Side-chain changes in a minibinder against a DUF1657 protein

The target was a DUF1657 domain-containing protein from Bacillota. Its site was a largely helical surface, mixing hydrophobic, polar and charged side chains, which a 94-residue minibinder met with its third and fourth helices. All structures and binding effects here were predicted computationally, and none was measured.

Target sequence: MTVASQIKQTHAMLQGVEATISTYANHHPDKITRELMLECREKISSTIQELSTRIKEIENEEGQYKGF

Starting binder: MDPFEAFARVAERLARGDLSPDPDEVAAAARELPEPDLRAIGESIAAALRVHQHIRRDDDDGSEEARIVAAQLRQQLSQLATSLYRTYRELERQ

Computed backbone of the complex, before any changes:
């Protein structure tokens, strides 16, 4: 399995983690718990965005030839 | 201190389902990884671990929802740690 394939797999796993945390946090009655979970969720969301960009860059480089 | 040895030790524990490591220790080890993608993923693992440990501590009353979410996060963390460890080992070989 290539590094690119592993990054794509991790990207999907993180999306699942974000969804799990969001669902629980949105229904939690305790304010301190919600703030903790949403803070952690935002960190994970930032990583998901970084990986999305990186995946596009990798696919673009592999799929394109400029011929210059 | 070799950044790979610090992270590998923690990642192996997480991968086999040992979620007792300190999330701050996990984040610190992740910050020392050589690749930005690996650092970001490792810090996200630490964040998810913090949520899991908080849920487990908050579950003193035995909430069924908390148990289900904790079990799901445990499996997700094991998979993430395994994936990141494999990616780093692959990069190290090159």
């Amino acid at each position: 399995m290539t590094v690119a394939s592993q990054i794509k797999q991790t990207h999907a796993m993180l999306q699942g983690v974000e969804a799990t945390i969001s669902t629980y946090a949105n229904h939690h009655p305790d304010k301190i718990t919600r703030e903790l979970m949403l803070e952690c969720r935002e960190k994970i969301s930032s990583t998901i965005q970084e990986l999305s960009t990186r995946i596009k860059e990798i696919e673009n480089e592999e799929g394109q030839y400029k011929g210059f | 201190m070799d950044p790979f040895e610090a992270f590998a030790r923690v990642a192996e524990r997480l991968a086999r389902g040992d979620l007792s490591p300190d999330p701050d220790e996990v984040a610190a080890a992740a910050r020392e990884l050589p690749e930005p993608d690996l650092r970001a993923i490792g810090e996200s693992i630490a964040a998810a671990l913090r949520v899991h440990q908080h849920i487990r501590r908050d579950d003193d009353d035995g909430s069924e929802e908390a148990r289900i979410v904790a079990a799901q996060l445990r499996q997700q963390l094991s998979q993430l740690a395994t994936s990141l460890y494999r990616t780093y080992r692959e990069l190290e070989r090159q």

Each step was made on the parent sequence, meaning the best design up to that point, and was carried forward only if it scored above that parent.

The first step, A66S, changed a helix 4 alanine resting against target Tyr24. It scored level with the parent sequence. Serine kept the contact and added a hydrogen bond to the tyrosine, perhaps worth little more than the bond to water it would replace.

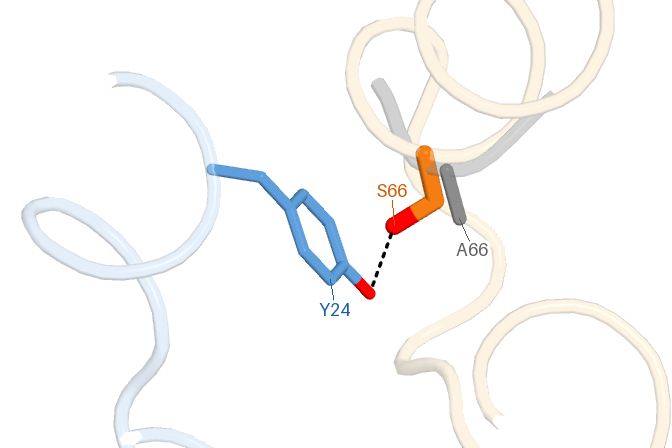
A66S beside target Tyr24, with the old side chain gray, the new one orange and target residues blue. Here and below, any dashes link polar atoms that lie close in one sampled model; the discussion ignores those that don't recur across predictions.

Q79I replaced a helix 4 glutamine lying against target Met13. The score hardly moved. Isoleucine met the same methionine, while binder Gln76 gained contact with it and binder Ser83 lost it, so packing may simply have been redistributed.

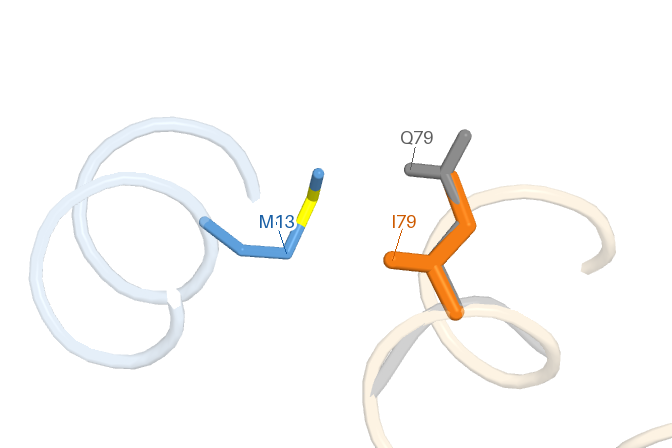
Q79I beside target Met13.

One turn along, S83E changed a serine that hydrogen-bonded to target Thr10 and touched Met13. This scored about even with the parent. Glutamate gave up the hydrogen bond and lay along target Gln6, Gln9 and Met13, plausibly a fair exchange.

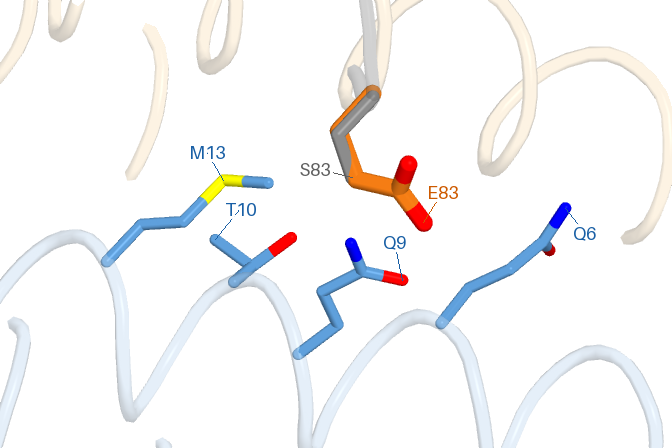
S83E with target Gln6, Gln9, Thr10 and Met13.

Next came D37H, I41Q, L80A and L91F together. Asp37 had formed a salt bridge with target Arg54, Ile41 had touched target Thr10 and Leu51, Leu80 target Met13 and Leu14, and Leu91 target Val3. The variant scored below the parent. His37 lost the salt bridge, Gln41 hydrogen-bonded to Thr10, Ala80 no longer reached Leu14, and Phe91 stayed on Val3. Lost charge pairing and thinner hydrophobic packing were both likely costs, but could not be separated.

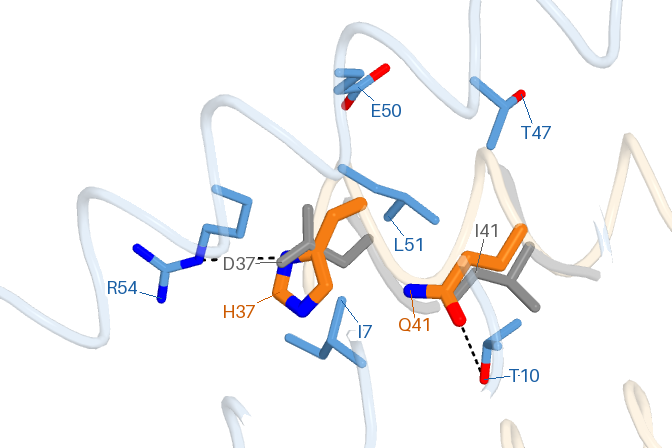
D37H and I41Q with target Ile7, Thr10, Leu51 and Arg54.

E90Y replaced a glutamate near the end of helix 4 that leaned on target Val3. The result was roughly a tie. Tyrosine touched that same valine, and its ring apparently found nothing more to cover.

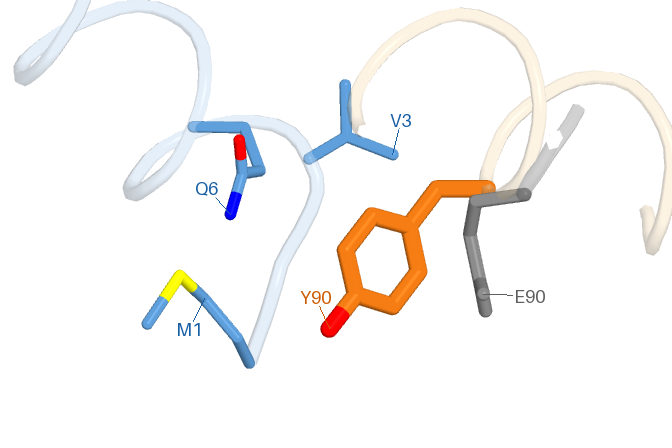
E90Y near target Met1, Val3 and Gln6.

On helix 3, E43R reversed the charge of a glutamate paired with target Lys43. It scored on a par with the parent. Arginine paired with target Glu50 instead, so one salt bridge may have stood in for the other.

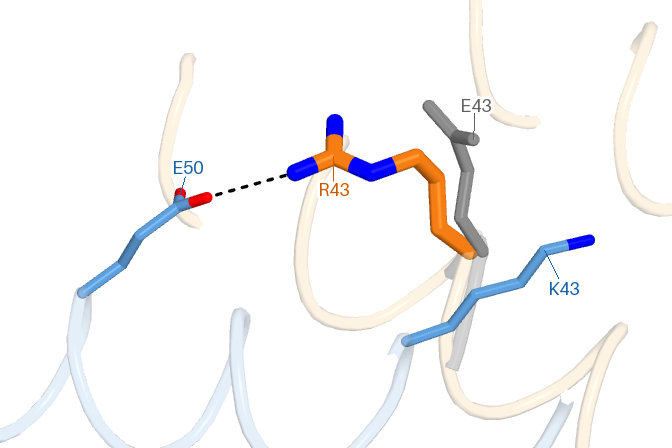
E43R with target Lys43 and Glu50.

The following step combined A40H, A66Y, Q76Y and E90V. Ala40, Ala66 and Glu90 had touched target Thr47, Tyr24 and Val3 respectively, while Gln76 had lain on target Val17 and hydrogen-bonded to Thr20 and the Gly16 backbone. This design scored far below the parent. His40 additionally reached target Glu50, Tyr66 moved to target His28, and Val90 stayed on Val3. Tyr76 covered Gly16 and Val17 without the glutamine's hydrogen bonds, and helix 3 lost contacts with target Cys40 and Ile44. The missing bonds or the added bulk could have been responsible.

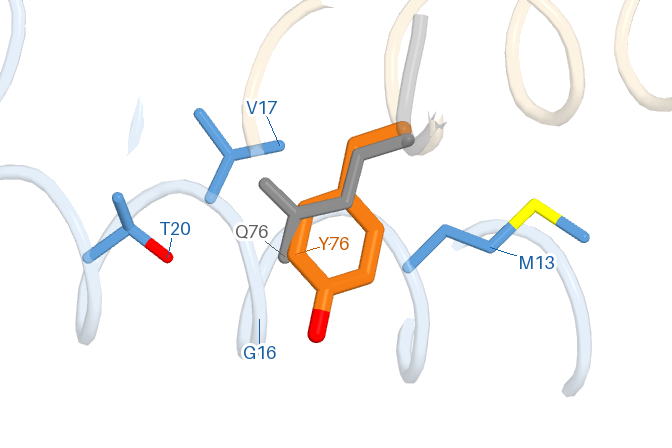
Q76Y with target Met13, Gly16, Val17 and Thr20.

E43S returned to the glutamate paired with target Lys43. The score was essentially unchanged. Serine made no lasting contact with the target, which suggested that the original salt bridge had contributed little and needed no replacement.

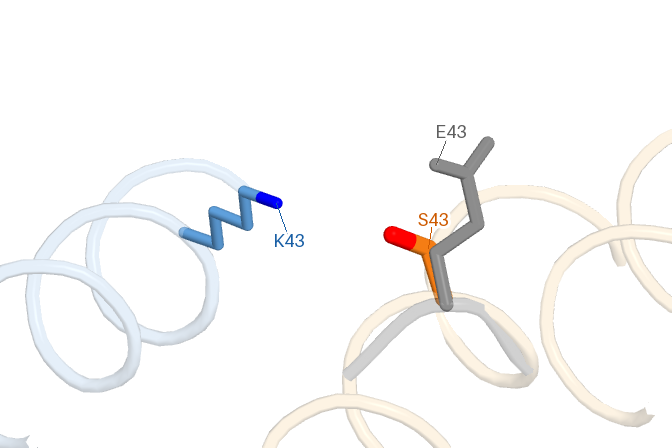
E43S near target Lys43.

I41T, E43S, A66G and R86M were then tried together. Ile41 had sat against target Thr10 and Leu51, Glu43 against target Lys43 and Ala66 against target Tyr24, while Arg86 had grazed target Gln6. The set scored level with the parent. Ser43 was disengaged and the other new residues made only glancing contacts, so these positions seemed to bear little load.

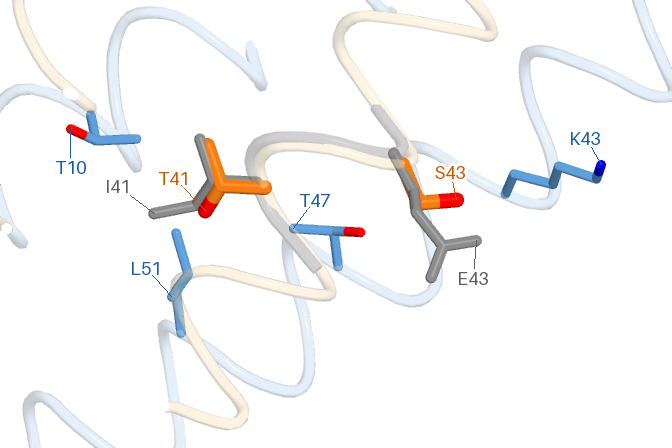
I41T and E43S with target Thr10, Lys43, Thr47 and Leu51.

Another step joined D37E, A48H, L73I and R86F. Asp37 had paired with target Arg54 and Leu73 had rested on target Thr20; Ala48 had only brushed target Val17 and Ile44, and Arg86 target Gln6. Parent and variant scored about the same. Glu37 preserved the salt bridge, His48 packed against target Val17 and Ile21, and Ile73 and Phe86 made marginal contact. Packing lost on target Cys40 and Ile44 may have offset any gain.

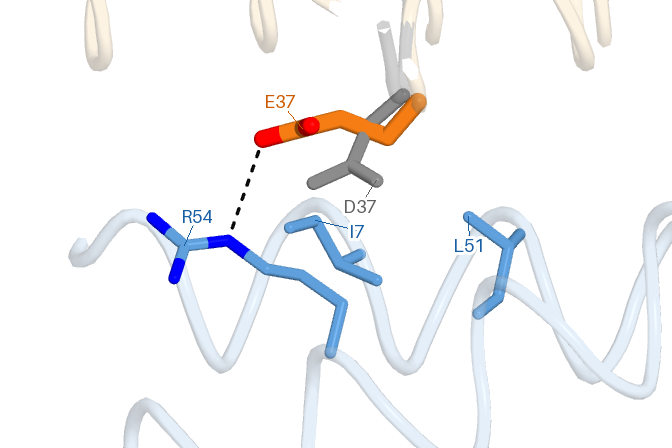
D37E with target Ile7, Leu51 and Arg54.

H54R replaced a helix 3 histidine that hydrogen-bonded to target Thr33 and lay against both it and Leu36. It scored above the parent and became the new parent sequence. Arginine made the same contacts, which left the gain unexplained, although a longer, more flexible side chain might have made them with less strain.

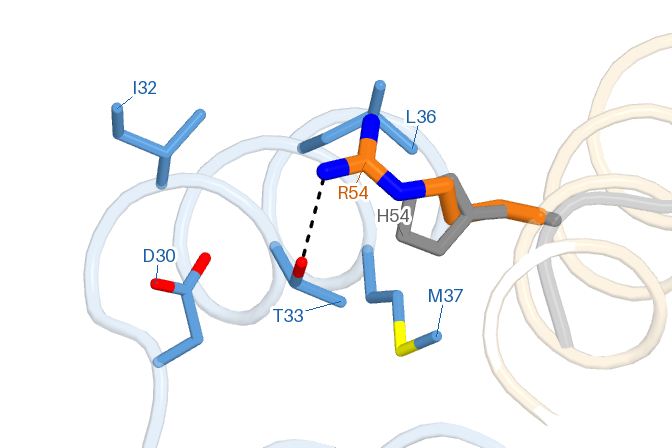
H54R with target Asp30, Thr33, Leu36 and Met37.

A29V altered a helix 2 alanine that had no regular contact with the target. The variant scored alongside its parent. Valine also stayed out of the interface, the likely reason it mattered so little.

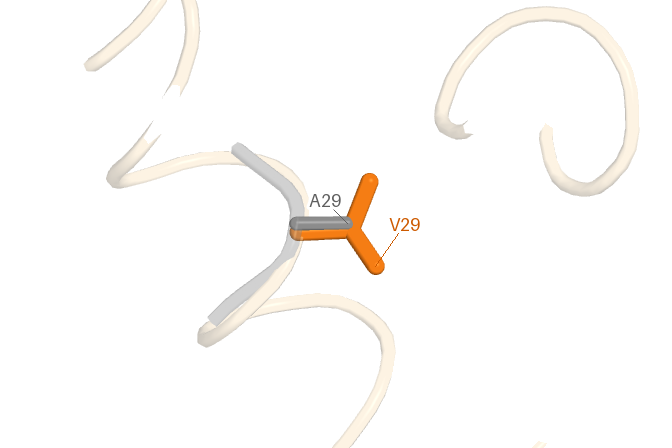
A29V, with no target residue near enough to draw.

S44L, A48Y, D58Q and Q72V came next. Ser44 had touched target Ile44 and hydrogen-bonded to target Thr47, and Gln72 had bonded to target Thr20; Ala48 and Asp58 had only skimmed the surface. The score fell below the parent's. Leu44 reached target Leu14, Tyr48 covered target Val17, Ile21 and Cys40, and Gln58 bonded to target Asp30 and Thr33. However, the serine and glutamine hydrogen bonds vanished, as did binder Ala40's backbone bond to Thr47. The extra packing apparently did not make up for them.

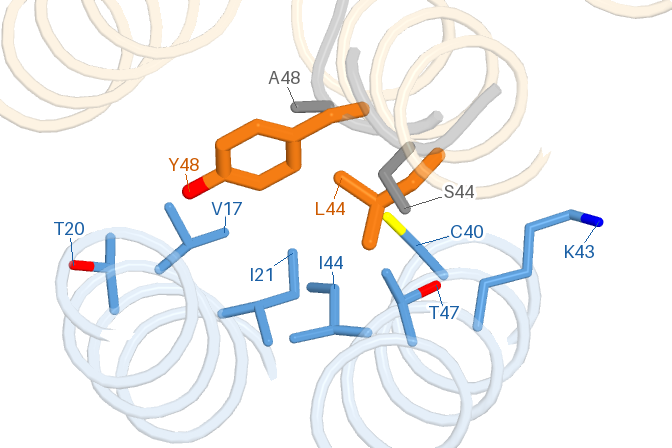
S44L and A48Y with target Val17, Ile21, Cys40, Ile44 and Thr47.

I41L, I55Q, L73M and L80D changed hydrophobic residues on both helices. Ile41 had contacted target Thr10 and Leu51, Ile55 target Tyr24 and Met37, Leu73 target Thr20, and Leu80 target Met13 and Leu14. The combination scored far below the parent. It could not be placed reliably on the target, so its contacts were unknown. Putting a charge against Met13 and Leu14 was a plausible cause, though the polar Gln55 could also have hurt.

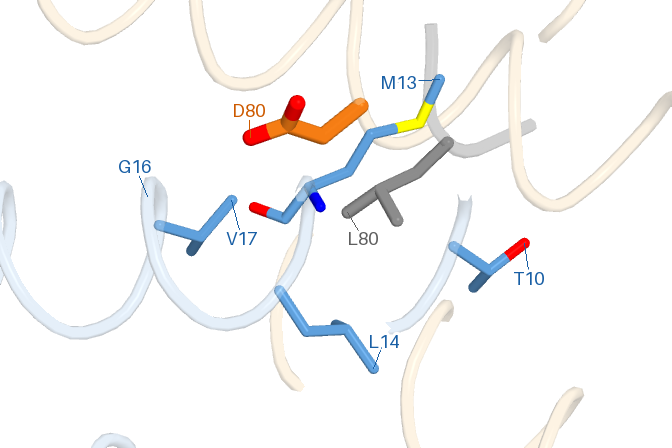
L80D, overlaid on the parent's pose, with target Thr10, Met13, Leu14 and Val17.

The next set was V51I, E65Y, Q72R and L80D. Val51 had nestled among target Ile21, Met37 and Cys40, Glu65 had touched target Tyr24, Gln72 had bonded to target Thr20, and Leu80 had covered target Met13 and Leu14. Its score landed far below the parent's. Ile51 and Tyr65 kept their neighbours, Arg72 touched Thr20 without a hydrogen bond, and Asp80 lost Leu14. Burying a carboxylate is costly, and every variant lacking Leu80 had dropped, but none changed that position alone.

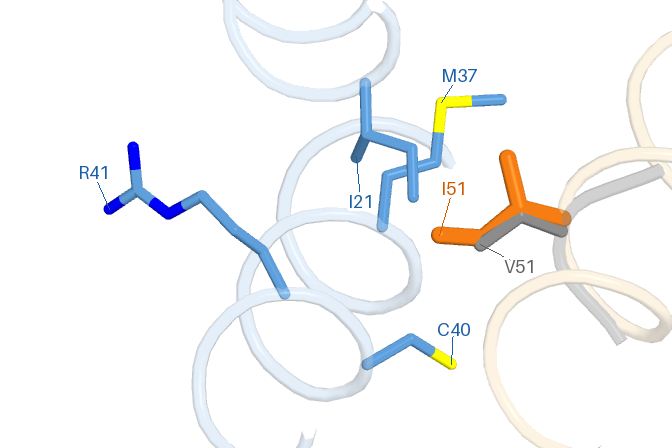
V51I with target Ile21, Met37, Cys40 and Arg41.

T87L replaced a helix 4 threonine that, in this parent, hydrogen-bonded to target Gln6. The substitution scored above the parent and was kept. Leucine packed against target Gln6 and Ile7, while binder Ser83 picked up a hydrogen bond to Gln6. The gain probably reflected added nonpolar contact with the glutamine still partnered, and leucine's greater preference for helices may have helped.

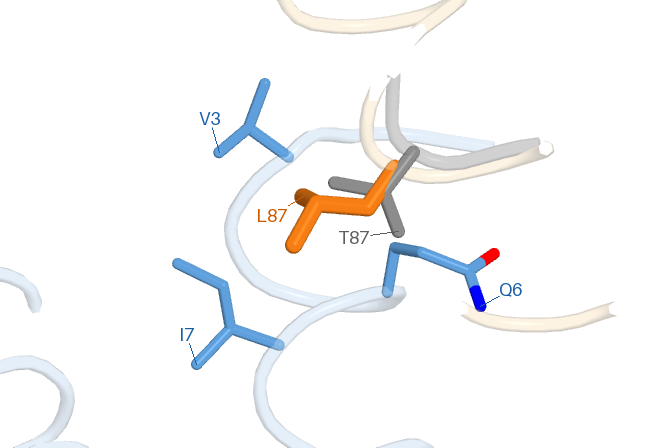
T87L with target Val3, Gln6 and Ile7.

A47H, R54L, T82A and S83Q followed. Ala47 had touched target Cys40, Lys43 and Ile44, binder Arg54 had bonded to target Thr33, Thr82 had no stable partner on the target, and Ser83 had bonded to target Gln6 and Thr10. Together they scored above the parent, and all were carried forward. His47 kept the alanine's neighbours, Leu54 shifted onto target Leu36 and Met37, and Ala82 stayed clear. Gln83 retained the serine's bonding partners while packing along target Gln9, Thr10 and Met13. Binder Asp58 also gained hydrogen bonds to target Tyr24 and His28, and binder Glu43 lost its salt bridge. Better hydrophobic matching at 54 and longer reach at 83 were reasonable explanations, though neither was isolated.

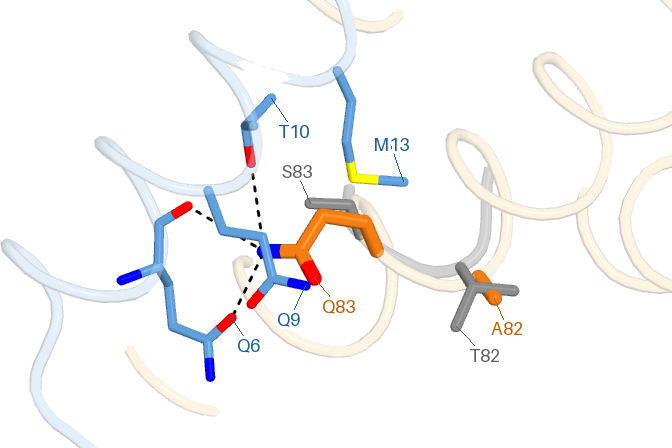
S83Q and T82A with target Gln6, Gln9, Thr10 and Met13.

L87F exchanged the leucine that by then rested only on target Gln6. It scored no differently to speak of, and leucine stayed. Phenylalanine spread over target Val3, Gln6 and Ile7, suggesting that the position had room for a ring but no need of one.

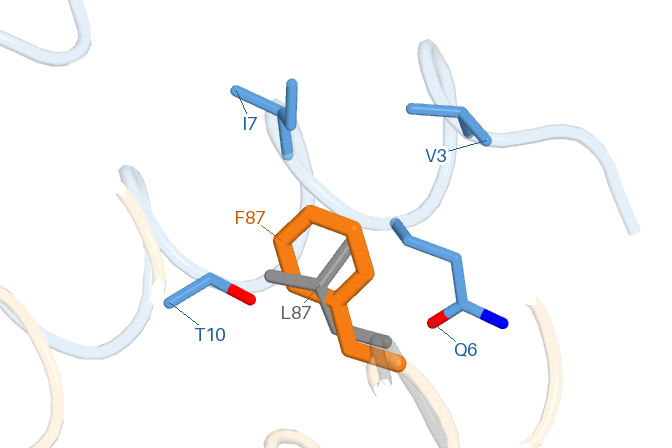
L87F with target Val3, Gln6, Ile7 and Thr10.

The best design overall carried A47H, H54L, T82A, S83Q and T87L relative to the start. It scored far above the starting binder, with a confidently predicted interface.

Final binder: MDPFEAFARVAERLARGDLSPDPDEVAAAARELPEPDLRAIGESIAHALRVHQLIRRDDDDGSEEARIVAAQLRQQLSQLAAQLYRLYRELERQ

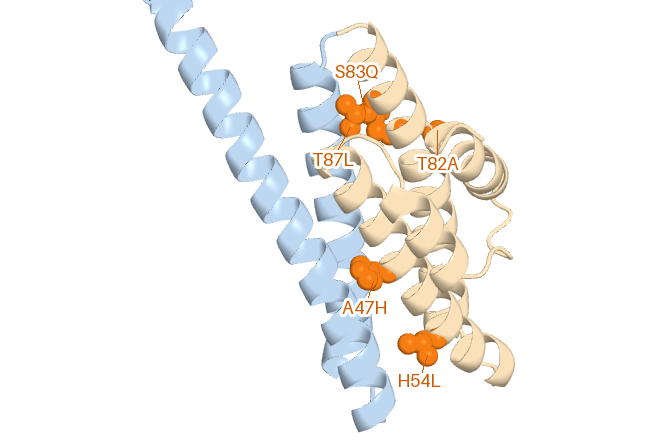
The final complex, with the target pale blue, the binder pale orange and side chains that differ from the start as orange spheres.

For this target, the predictions favored hydrophobic packing interspersed with well-placed hydrogen bonds. The nonpolar contacts came from binder Val51 against target Ile21, Met37 and Cys40, binder Leu80 against target Leu14, and binder Ile55 and Val69 around target Tyr24. Binder position 87 suited leucine or phenylalanine. At binder position 54, arginine outscored histidine, and leucine facing target Leu36 and Met37 belonged to the best combination.

The favored polar contacts were a small Ser44 and the Ala40 backbone at target Thr47, Gln72 and Gln76 at target Thr20, Gln83 at target Gln6 and Thr10, Asp58 at target Tyr24 and His28, and an acid at 37 opposite target Arg54. Binder positions 43, 79 and 90 tolerated the single substitutions tried. The predictions disfavored combinations that shrank or charged Leu80, or that traded the hydrogen bonds at 44, 72 and 76 for hydrophobic side chains, although each of those warnings rested on several substitutions made together.